# Fitting an antibody to the eggless Tudor domain

The Tudor domain of eggless, a Drosophila histone-lysine N-methyltransferase, poses a mixed chemical problem. Its aromatic rings lie among charged side chains and loops, so a binder must cover greasy surface without stranding polar groups away from water.

Target sequence: RLTIGTRVIAYFDGTTLSRGKDKGVVQSAFYPGIIAEPLKQANRYRYLIFYDDGYTQYVPHRDVRLVCQASEKV

Starting antibody Fv: VH: QVQLVQSGAEVKKPGASVKVSCKASGYTFTLFFMHWVRQAPGQGLEWMGRIIPLVGLTKYAPRLQDRVTMTRDTSTSTVYMELSSLRSEDTAVYYCARSDGGRPTLLYWGQGTTVTVSS VL: DVVMTQSPLSLPVTLGQPASISCKSSQSLLGFRGFTPLNWFQQRPGQSPRRLIYEVTSRSSGVPDRFSGSGSGTDFTLKISRVEAEDVGVYYCMQSLNGLYTFGQGTRLEIK

Backbone model:
Amino acid sequence: RLTIGTRVIAYFDGTTLSRGKDKGVVQSAFYPGIIAEPLKQANRYRYLIFYDDGYTQYVPHRDVRLVCQASEKV
Amino acid sequence: QVQLVQSGAEVKKPGASVKVSCKASGYTFTLFFMHWVRQAPGQGLEWMGRIIPLVGLTKYAPRLQDRVTMTRDTSTSTVYMELSSLRSEDTAVYYCARSDGGRPTLLYWGQGTTVTVSS
Amino acid sequence: DVVMTQSPLSLPVTLGQPASISCKSSQSLLGFRGFTPLNWFQQRPGQSPRRLIYEVTSRSSGVPDRFSGSGSGTDFTLKISRVEAEDVGVYYCMQSLNGLYTFGQGTRLEIK
């Protein structure tokens, strides 16, 4: 549905990247980023998100929100 | 497996520009960030900036922002770093380094490219 | 800019003895995600850097368990429980918070 480069906010699941000692501190929340990979069978129909601070994660469709603002970038 | 192979050594005069290449293989080029880090002789590591190959978006160290340009060619899986207005202080080994999956860090490193700036 | 300050800058160690390297940041590295992106790298003579530790304590694949990281906030430590001859080189901490990366000055580890 959403295409590569689309500006979004997406739910970051910190539990998929953290191990051991960090689990009780890690926060899962919505963060800004871009779509890096569209939904396809090979990614189990999850968007790849490149977050603004350099984290990346595959995120379920339901956890991605479009930011309606791209028309001003020419 | 994952390999980052850099272009060969360069000798330049002050005021010239240099363009170093880093060819990636063994992974999907557009899924990871590429960074450049340099090291002057006998000195520490200095982060120069990074490019997101998927979209060509760059972020540079403020100290170098006026002189550095990073580009990529997705068809050859190659990243380029160009440094202009060279000075003797730019004599260094220049490394490309790829991000880790999911984290802002540096996991795989190229072999380094020596750039010598001398009159 | 976040400044990373290492001490000592030169660390002579007897084989088989422990070594400890301090890294201090000019501001807290606890990110709003709850992660602390503090990394340690080793550079052996004549080689490219190699990541040892990420996220303060996590060892990279293939890194011996004699290397350990600790710390929080602004104060971090790399420890080598028993220094071996192959550990000679320069060690760097690096912060990667908020997309601007900075290294410490490096700590040169040498065998006495």

Every structure and outcome here is computed rather than measured. Numbering runs sequentially along each chain. Antibody residues are marked heavy or light, and unmarked residues belong to the target. Each candidate is built on the baseline, the best design so far.

## CDR-L1 and CDR-H1

Candidate 1 changes heavy threonine 30 to histidine, light arginine 33 to glutamate and light phenylalanine 35 to glutamate. What happens to target engagement?

Result: Probably far weaker engagement, and no reliable pose emerges. In the starting design, light Arg33 lies against Phe12, Tyr31, Tyr51 and Tyr55 and forms a salt bridge with Asp53, while light Phe35 covers neighboring hydrophobic surface. Glutamates likely suit this aromatic, acidic pocket poorly.

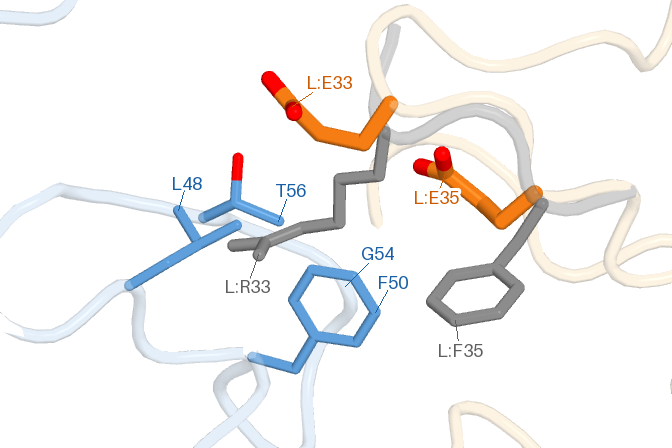
Light arginine 33 and phenylalanine 35 to glutamate, with the old binder overlaid on the new pose: old side chains gray, new ones orange, and target Leu48, Phe50, Gly54 and Thr56 blue. In every panel, a dashed line is a polar contact in that particular model; the discussion ignores those that don't recur across predictions.

Does candidate 2, with heavy leucine 31 to lysine and light phenylalanine 32 to serine, bind better than the baseline?

Result: Yes, predicted binding improves greatly, making this the baseline. Both old side chains only graze the target. Heavy Lys31 now pairs with Glu37 and hydrogen-bonds to Tyr58, and the light Ser32 backbone bonds to Tyr31. Trading underused hydrophobic bulk for polar contacts plausibly explains the joint gain.

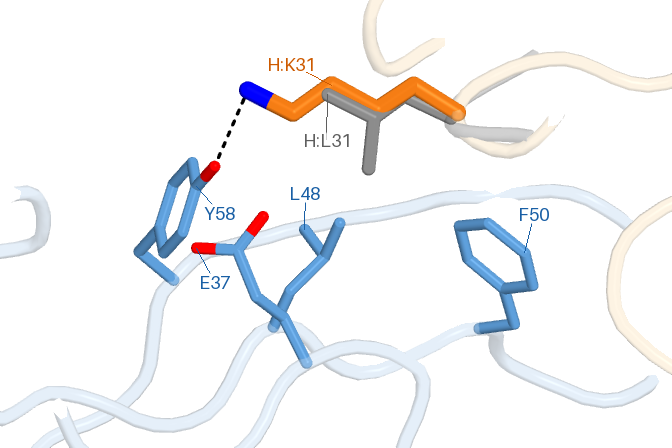
Heavy leucine 31 to lysine, beside Glu37, Leu48, Phe50 and Tyr58.

Where does candidate 3 stand, with heavy lysine 31 to leucine, light serine 32 to phenylalanine and light phenylalanine 35 to arginine?

Result: Far behind the baseline in predicted binding, with no dependable pose. It undoes the previous mutations and puts a charge where light Phe35 met Phe12, Leu17, Val26 and Tyr55. Either change could hurt.

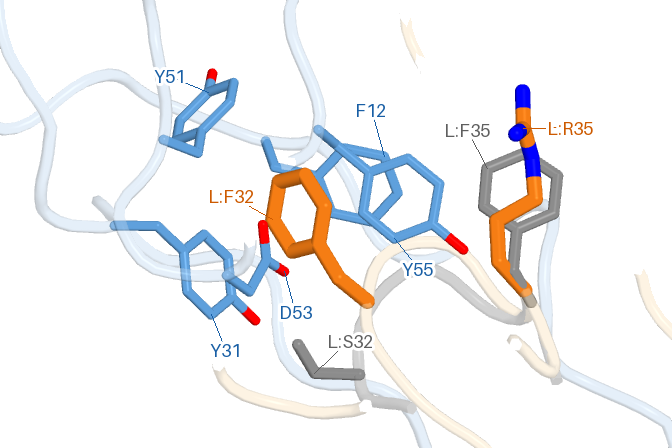
Light phenylalanine 35 to arginine and serine 32 to phenylalanine, with the old binder overlaid on the new pose and Phe12, Tyr31 and Tyr55 drawn.

## The strand surface and aromatic pocket

Candidate 4 changes heavy phenylalanine 33 to tyrosine, heavy leucine 54 to valine and light arginine 33 to lysine. How does engagement respond?

Result: Probably stronger engagement, and this becomes the baseline. Heavy Tyr33 adds contact with Thr56 and a hydrogen bond to the Tyr51 backbone. The shorter heavy Val54, in CDR-H2, keeps Ile4 and Ala36 but leaves Phe50. Light Lys33 loses Tyr51 yet preserves the Asp53 salt bridge. No single mutation can claim the gain.

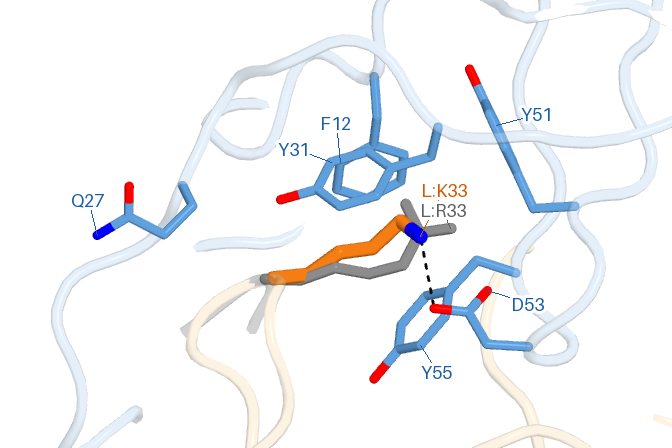
Light arginine 33 to lysine, among Phe12, Tyr31, Tyr51, Asp53 and Tyr55.

Is binding improved in candidate 5, with heavy tyrosine 33 to phenylalanine, light serine 58 to asparagine and light asparagine 98 to glycine?

Result: Yes, predicted binding improves slightly, and these mutations carry forward. Heavy Phe33 gives up the Tyr51 bond but still covers Phe50, Gly54 and Thr56, suggesting that the hydroxyl is dispensable. Light Asn58 in CDR-L2 reaches Arg19, while light Gly98 in CDR-L3 stays peripheral.

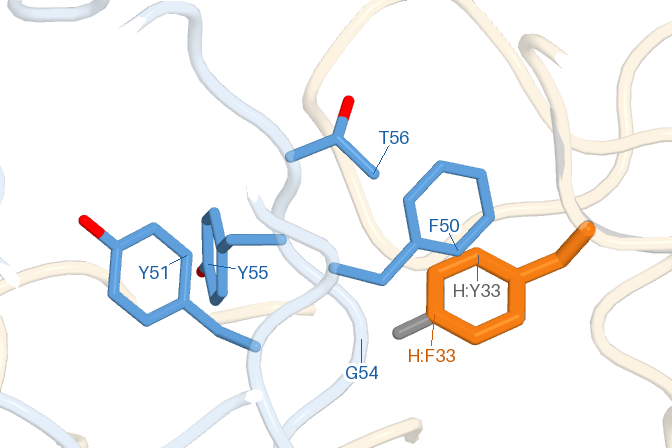
Heavy tyrosine 33 to phenylalanine, beside Phe50, Tyr51, Gly54 and Thr56.

## CDR-H3 and the surrounding loops

Where does candidate 6 rank, with heavy glycine 102 to tyrosine and heavy arginine 103 to valine?

Result: Behind the baseline in modelled binding. Heavy Tyr102 keeps the backbone bond to Thr56 and touches Leu17. Heavy Val103 meets Tyr55 but cannot replace arginine's hydrogen bond to the Leu17 backbone. Heavy Phe33 also loses Gly54 and Thr56, so the new packing may disturb the old.

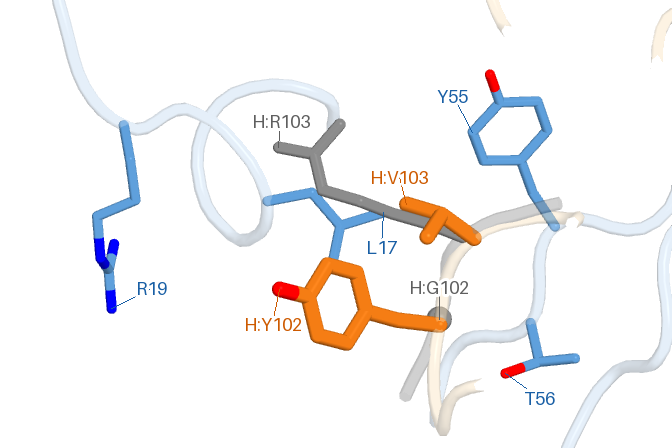
Heavy glycine 102 to tyrosine and arginine 103 to valine, near Leu17, Arg19, Tyr55 and Thr56.

Candidate 7 changes heavy phenylalanine 33 to tyrosine, heavy threonine 105 to serine and light proline 37 to lysine. What follows for engagement?

Result: Probably weaker engagement. Heavy Tyr33 regains its Tyr51 bond, light Lys37 leans on Tyr55, and heavy 105 still makes no lasting contact. Elsewhere, the salt bridge from heavy Lys31 to Glu37 disappears, which may help outweigh those additions.

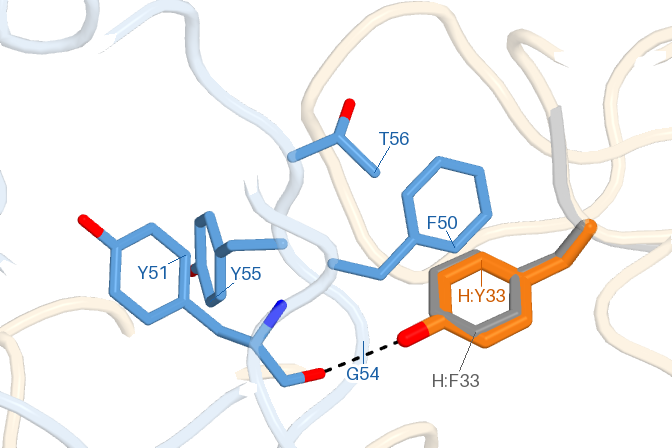
Heavy phenylalanine 33 to tyrosine, beside Phe50, Tyr51, Gly54 and Thr56.

## The target's long loop and the pocket rim

Does candidate 8 improve binding, with heavy arginine 103 to leucine, light serine 32 to glutamate and light glycine 34 to tryptophan?

Result: No, predicted binding declines sharply. Heavy Leu103 exchanges the Leu17 contacts for Tyr55, and light Glu32 keeps the backbone bond to Tyr31. Light Trp34 spreads over Val25, Val26 and Gln27, which glycine only skimmed. That extra coverage may not repay the loss of arginine's hydrogen bond and glycine's flexibility.

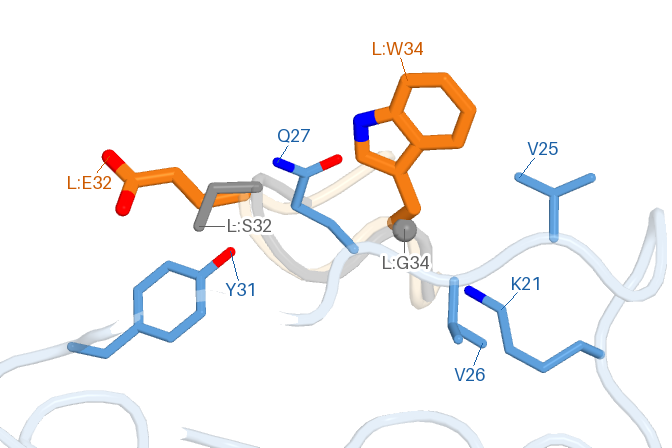
Light glycine 34 to tryptophan and serine 32 to glutamate, near Lys21, Val25, Val26, Gln27 and Tyr31.

Where does candidate 9 land, with light glycine 34 to phenylalanine, light phenylalanine 35 to tryptophan and light glycine 98 to arginine?

Result: Behind the baseline in computed binding. Both new rings settle against the target's loop around Arg19, while light Arg98 remains marginal. Light Trp35 leaves Phe12 and Tyr55, and light Lys33 loses its backbone bond to Gln27, suggesting that bulk disrupts the fit of CDR-L1.

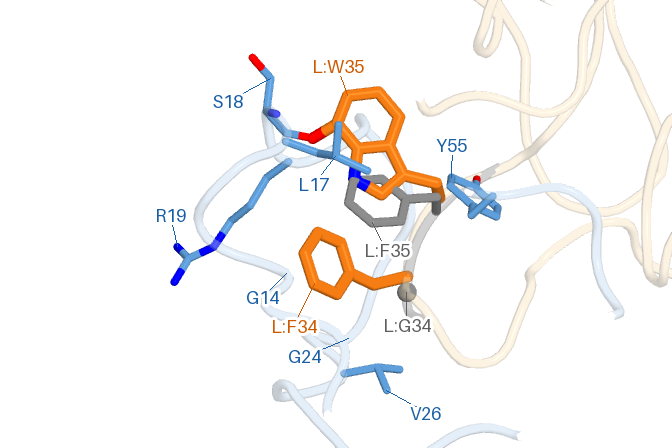
Light phenylalanine 35 to tryptophan and glycine 34 to phenylalanine, near Gly14, Leu17, Ser18, Arg19 and Val26.

Candidate 10 changes heavy valine 54 to isoleucine, light lysine 33 to arginine and light threonine 57 to serine. What is the consequence for engagement?

Result: Probably little change, so the baseline stays. Heavy Ile54 still covers Ile4 and Ala36. Light Arg33 retains Asp53 and adds Tyr51, while light Ser57 lets go of Lys21. The pocket appears to accept either cation, consistent with the attraction of aromatic faces for positive charge.

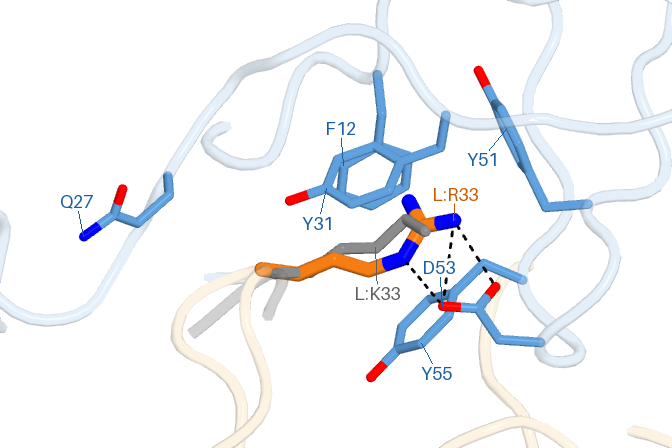
Light lysine 33 to arginine, among Phe12, Tyr31, Tyr51, Asp53 and Tyr55.

Does candidate 11 bind better, with heavy glycine 102 to leucine, light serine 32 to asparagine and light tyrosine 54 to tryptophan?

Result: No, binding is expected to decline. Heavy Leu102 and light Asn32 preserve their backbone bonds, but framework residue light Trp54 loses tyrosine's hydrogen bond to Arg19. Heavy Phe33 also slips off Thr56, as in candidate 6, hinting that larger residues at heavy 102 unsettle this area.

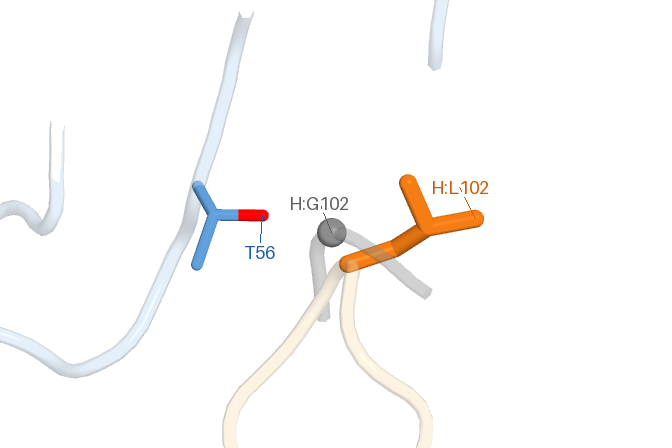
Heavy glycine 102 to leucine, beside Thr56.

## Contacts across both chains

Where does candidate 12 stand, with heavy threonine 30 to tryptophan, heavy phenylalanine 32 to valine and heavy valine 54 to leucine?

Result: Far behind the baseline in predicted binding. Heavy 30 and 32 still only brush Phe50, and heavy Leu54 keeps Ile4 and Ala36, so their contacts do not explain the drop. The cause may be indirect: heavy Lys31 loses its Tyr58 bond and sits near the similarly charged Lys40.

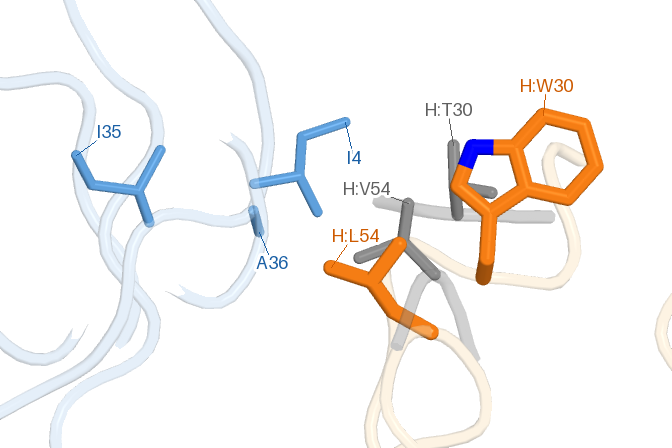
Heavy valine 54 to leucine and threonine 30 to tryptophan, with Ile4, Ile35 and Ala36.

Candidate 13 changes heavy proline 104 to valine, light lysine 33 to methionine and light asparagine 58 to serine. How does engagement fare?

Result: Probably far weaker engagement, and the pose is uncertain. Methionine resembles lysine in length but has no charge to offer Asp53. Replacing heavy Pro104, which rested on Gly54 and Tyr55, or light Asn58, which met Arg19, may also contribute.

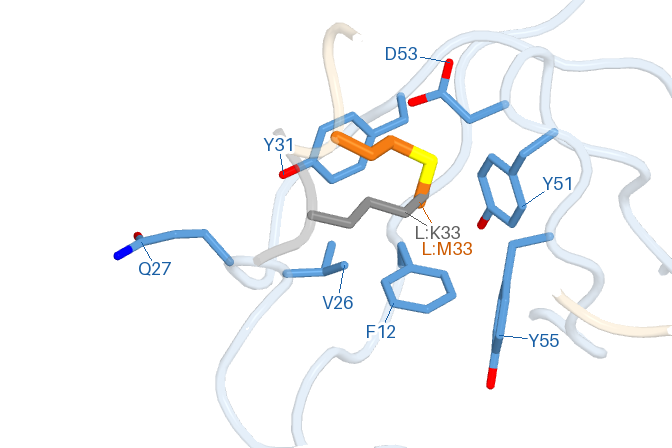
Light lysine 33 to methionine, with Phe12, Tyr31, Tyr51, Asp53 and Tyr55.

Is binding better in candidate 14, with heavy glycine 101 to isoleucine, heavy threonine 105 to serine and light threonine 57 to serine?

Result: No, predicted binding is on a par, and the baseline holds. Heavy Ile101 loses a backbone bond to Thr56, heavy Ser105 stays uninvolved, and light Ser57 shifts from Lys21 to Lys23. Heavy Arg103 trades its Leu17 hydrogen bond for an Asp22 salt bridge, so gains and losses may cancel.

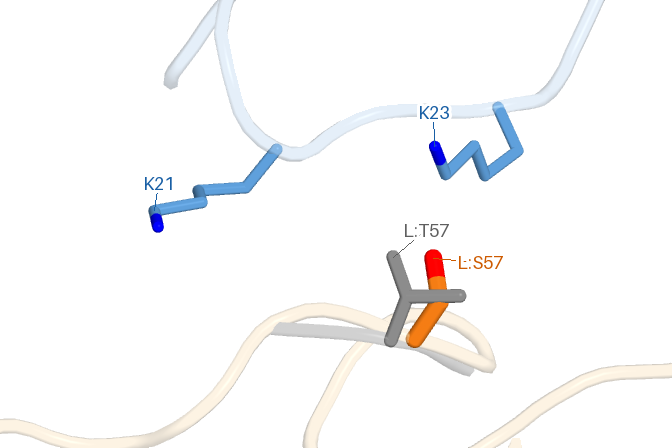
Light threonine 57 to serine, near Lys21 and Lys23.

Where does candidate 15 rank, with light serine 32 to valine, light phenylalanine 35 to tyrosine and light asparagine 58 to aspartate?

Result: About level with the baseline in modelled binding. Light Val32 adds packing against Tyr31, light Tyr35 keeps most ring contacts and bonds to the Gly14 backbone, and light Asp58 forms a salt bridge with Arg19. The new polar bonds may only repay the cost of shedding water.

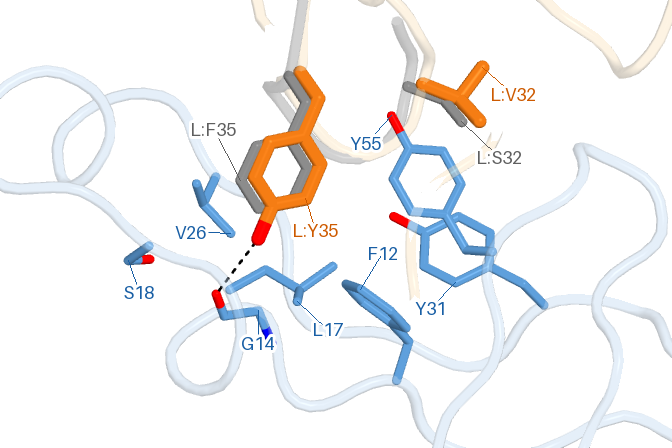
Light phenylalanine 35 to tyrosine and serine 32 to valine, near Phe12, Gly14, Leu17, Tyr31 and Tyr55.

## The whole interface

Candidate 5 is the best design overall, far ahead of the start in predicted binding. It differs at heavy Lys31 and Val54, and at light Ser32, Lys33, Asn58 and Gly98.

Final sequence: VH: QVQLVQSGAEVKKPGASVKVSCKASGYTFTKFFMHWVRQAPGQGLEWMGRIIPVVGLTKYAPRLQDRVTMTRDTSTSTVYMELSSLRSEDTAVYYCARSDGGRPTLLYWGQGTTVTVSS VL: DVVMTQSPLSLPVTLGQPASISCKSSQSLLGSKGFTPLNWFQQRPGQSPRRLIYEVTNRSSGVPDRFSGSGSGTDFTLKISRVEAEDVGVYYCMQSLGGLYTFGQGTRLEIK

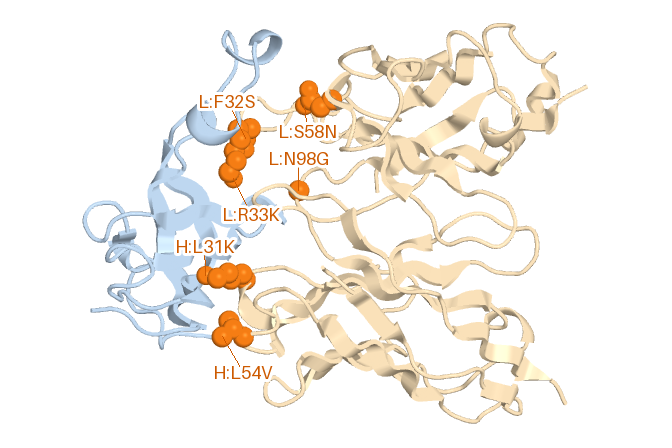
The final complex, with the target pale blue, the binder pale orange and side chains that differ from the start as orange spheres.

The predictions favor lysine or arginine at light 33, facing the aromatic pocket and Asp53, supported by phenylalanine or tyrosine at light 35. They also favor a compact residue at light 32 and glycine at light 34.

On the heavy chain, they favor lysine at 31 for Glu37, an aromatic ring at 33 over Phe50, and valine or isoleucine at 54 against Ile4 and Ala36. Heavy Gly102, Arg103 and Pro104 supply backbone bonding and packing around Thr56, Leu17 and Tyr55.

Because the mutations come in groups, these preferences remain inferences. The predictions argue against removing the pocket's cation, placing a charge at light 35, making heavy 103 hydrophobic, or adding bulk at light 34 and heavy 102.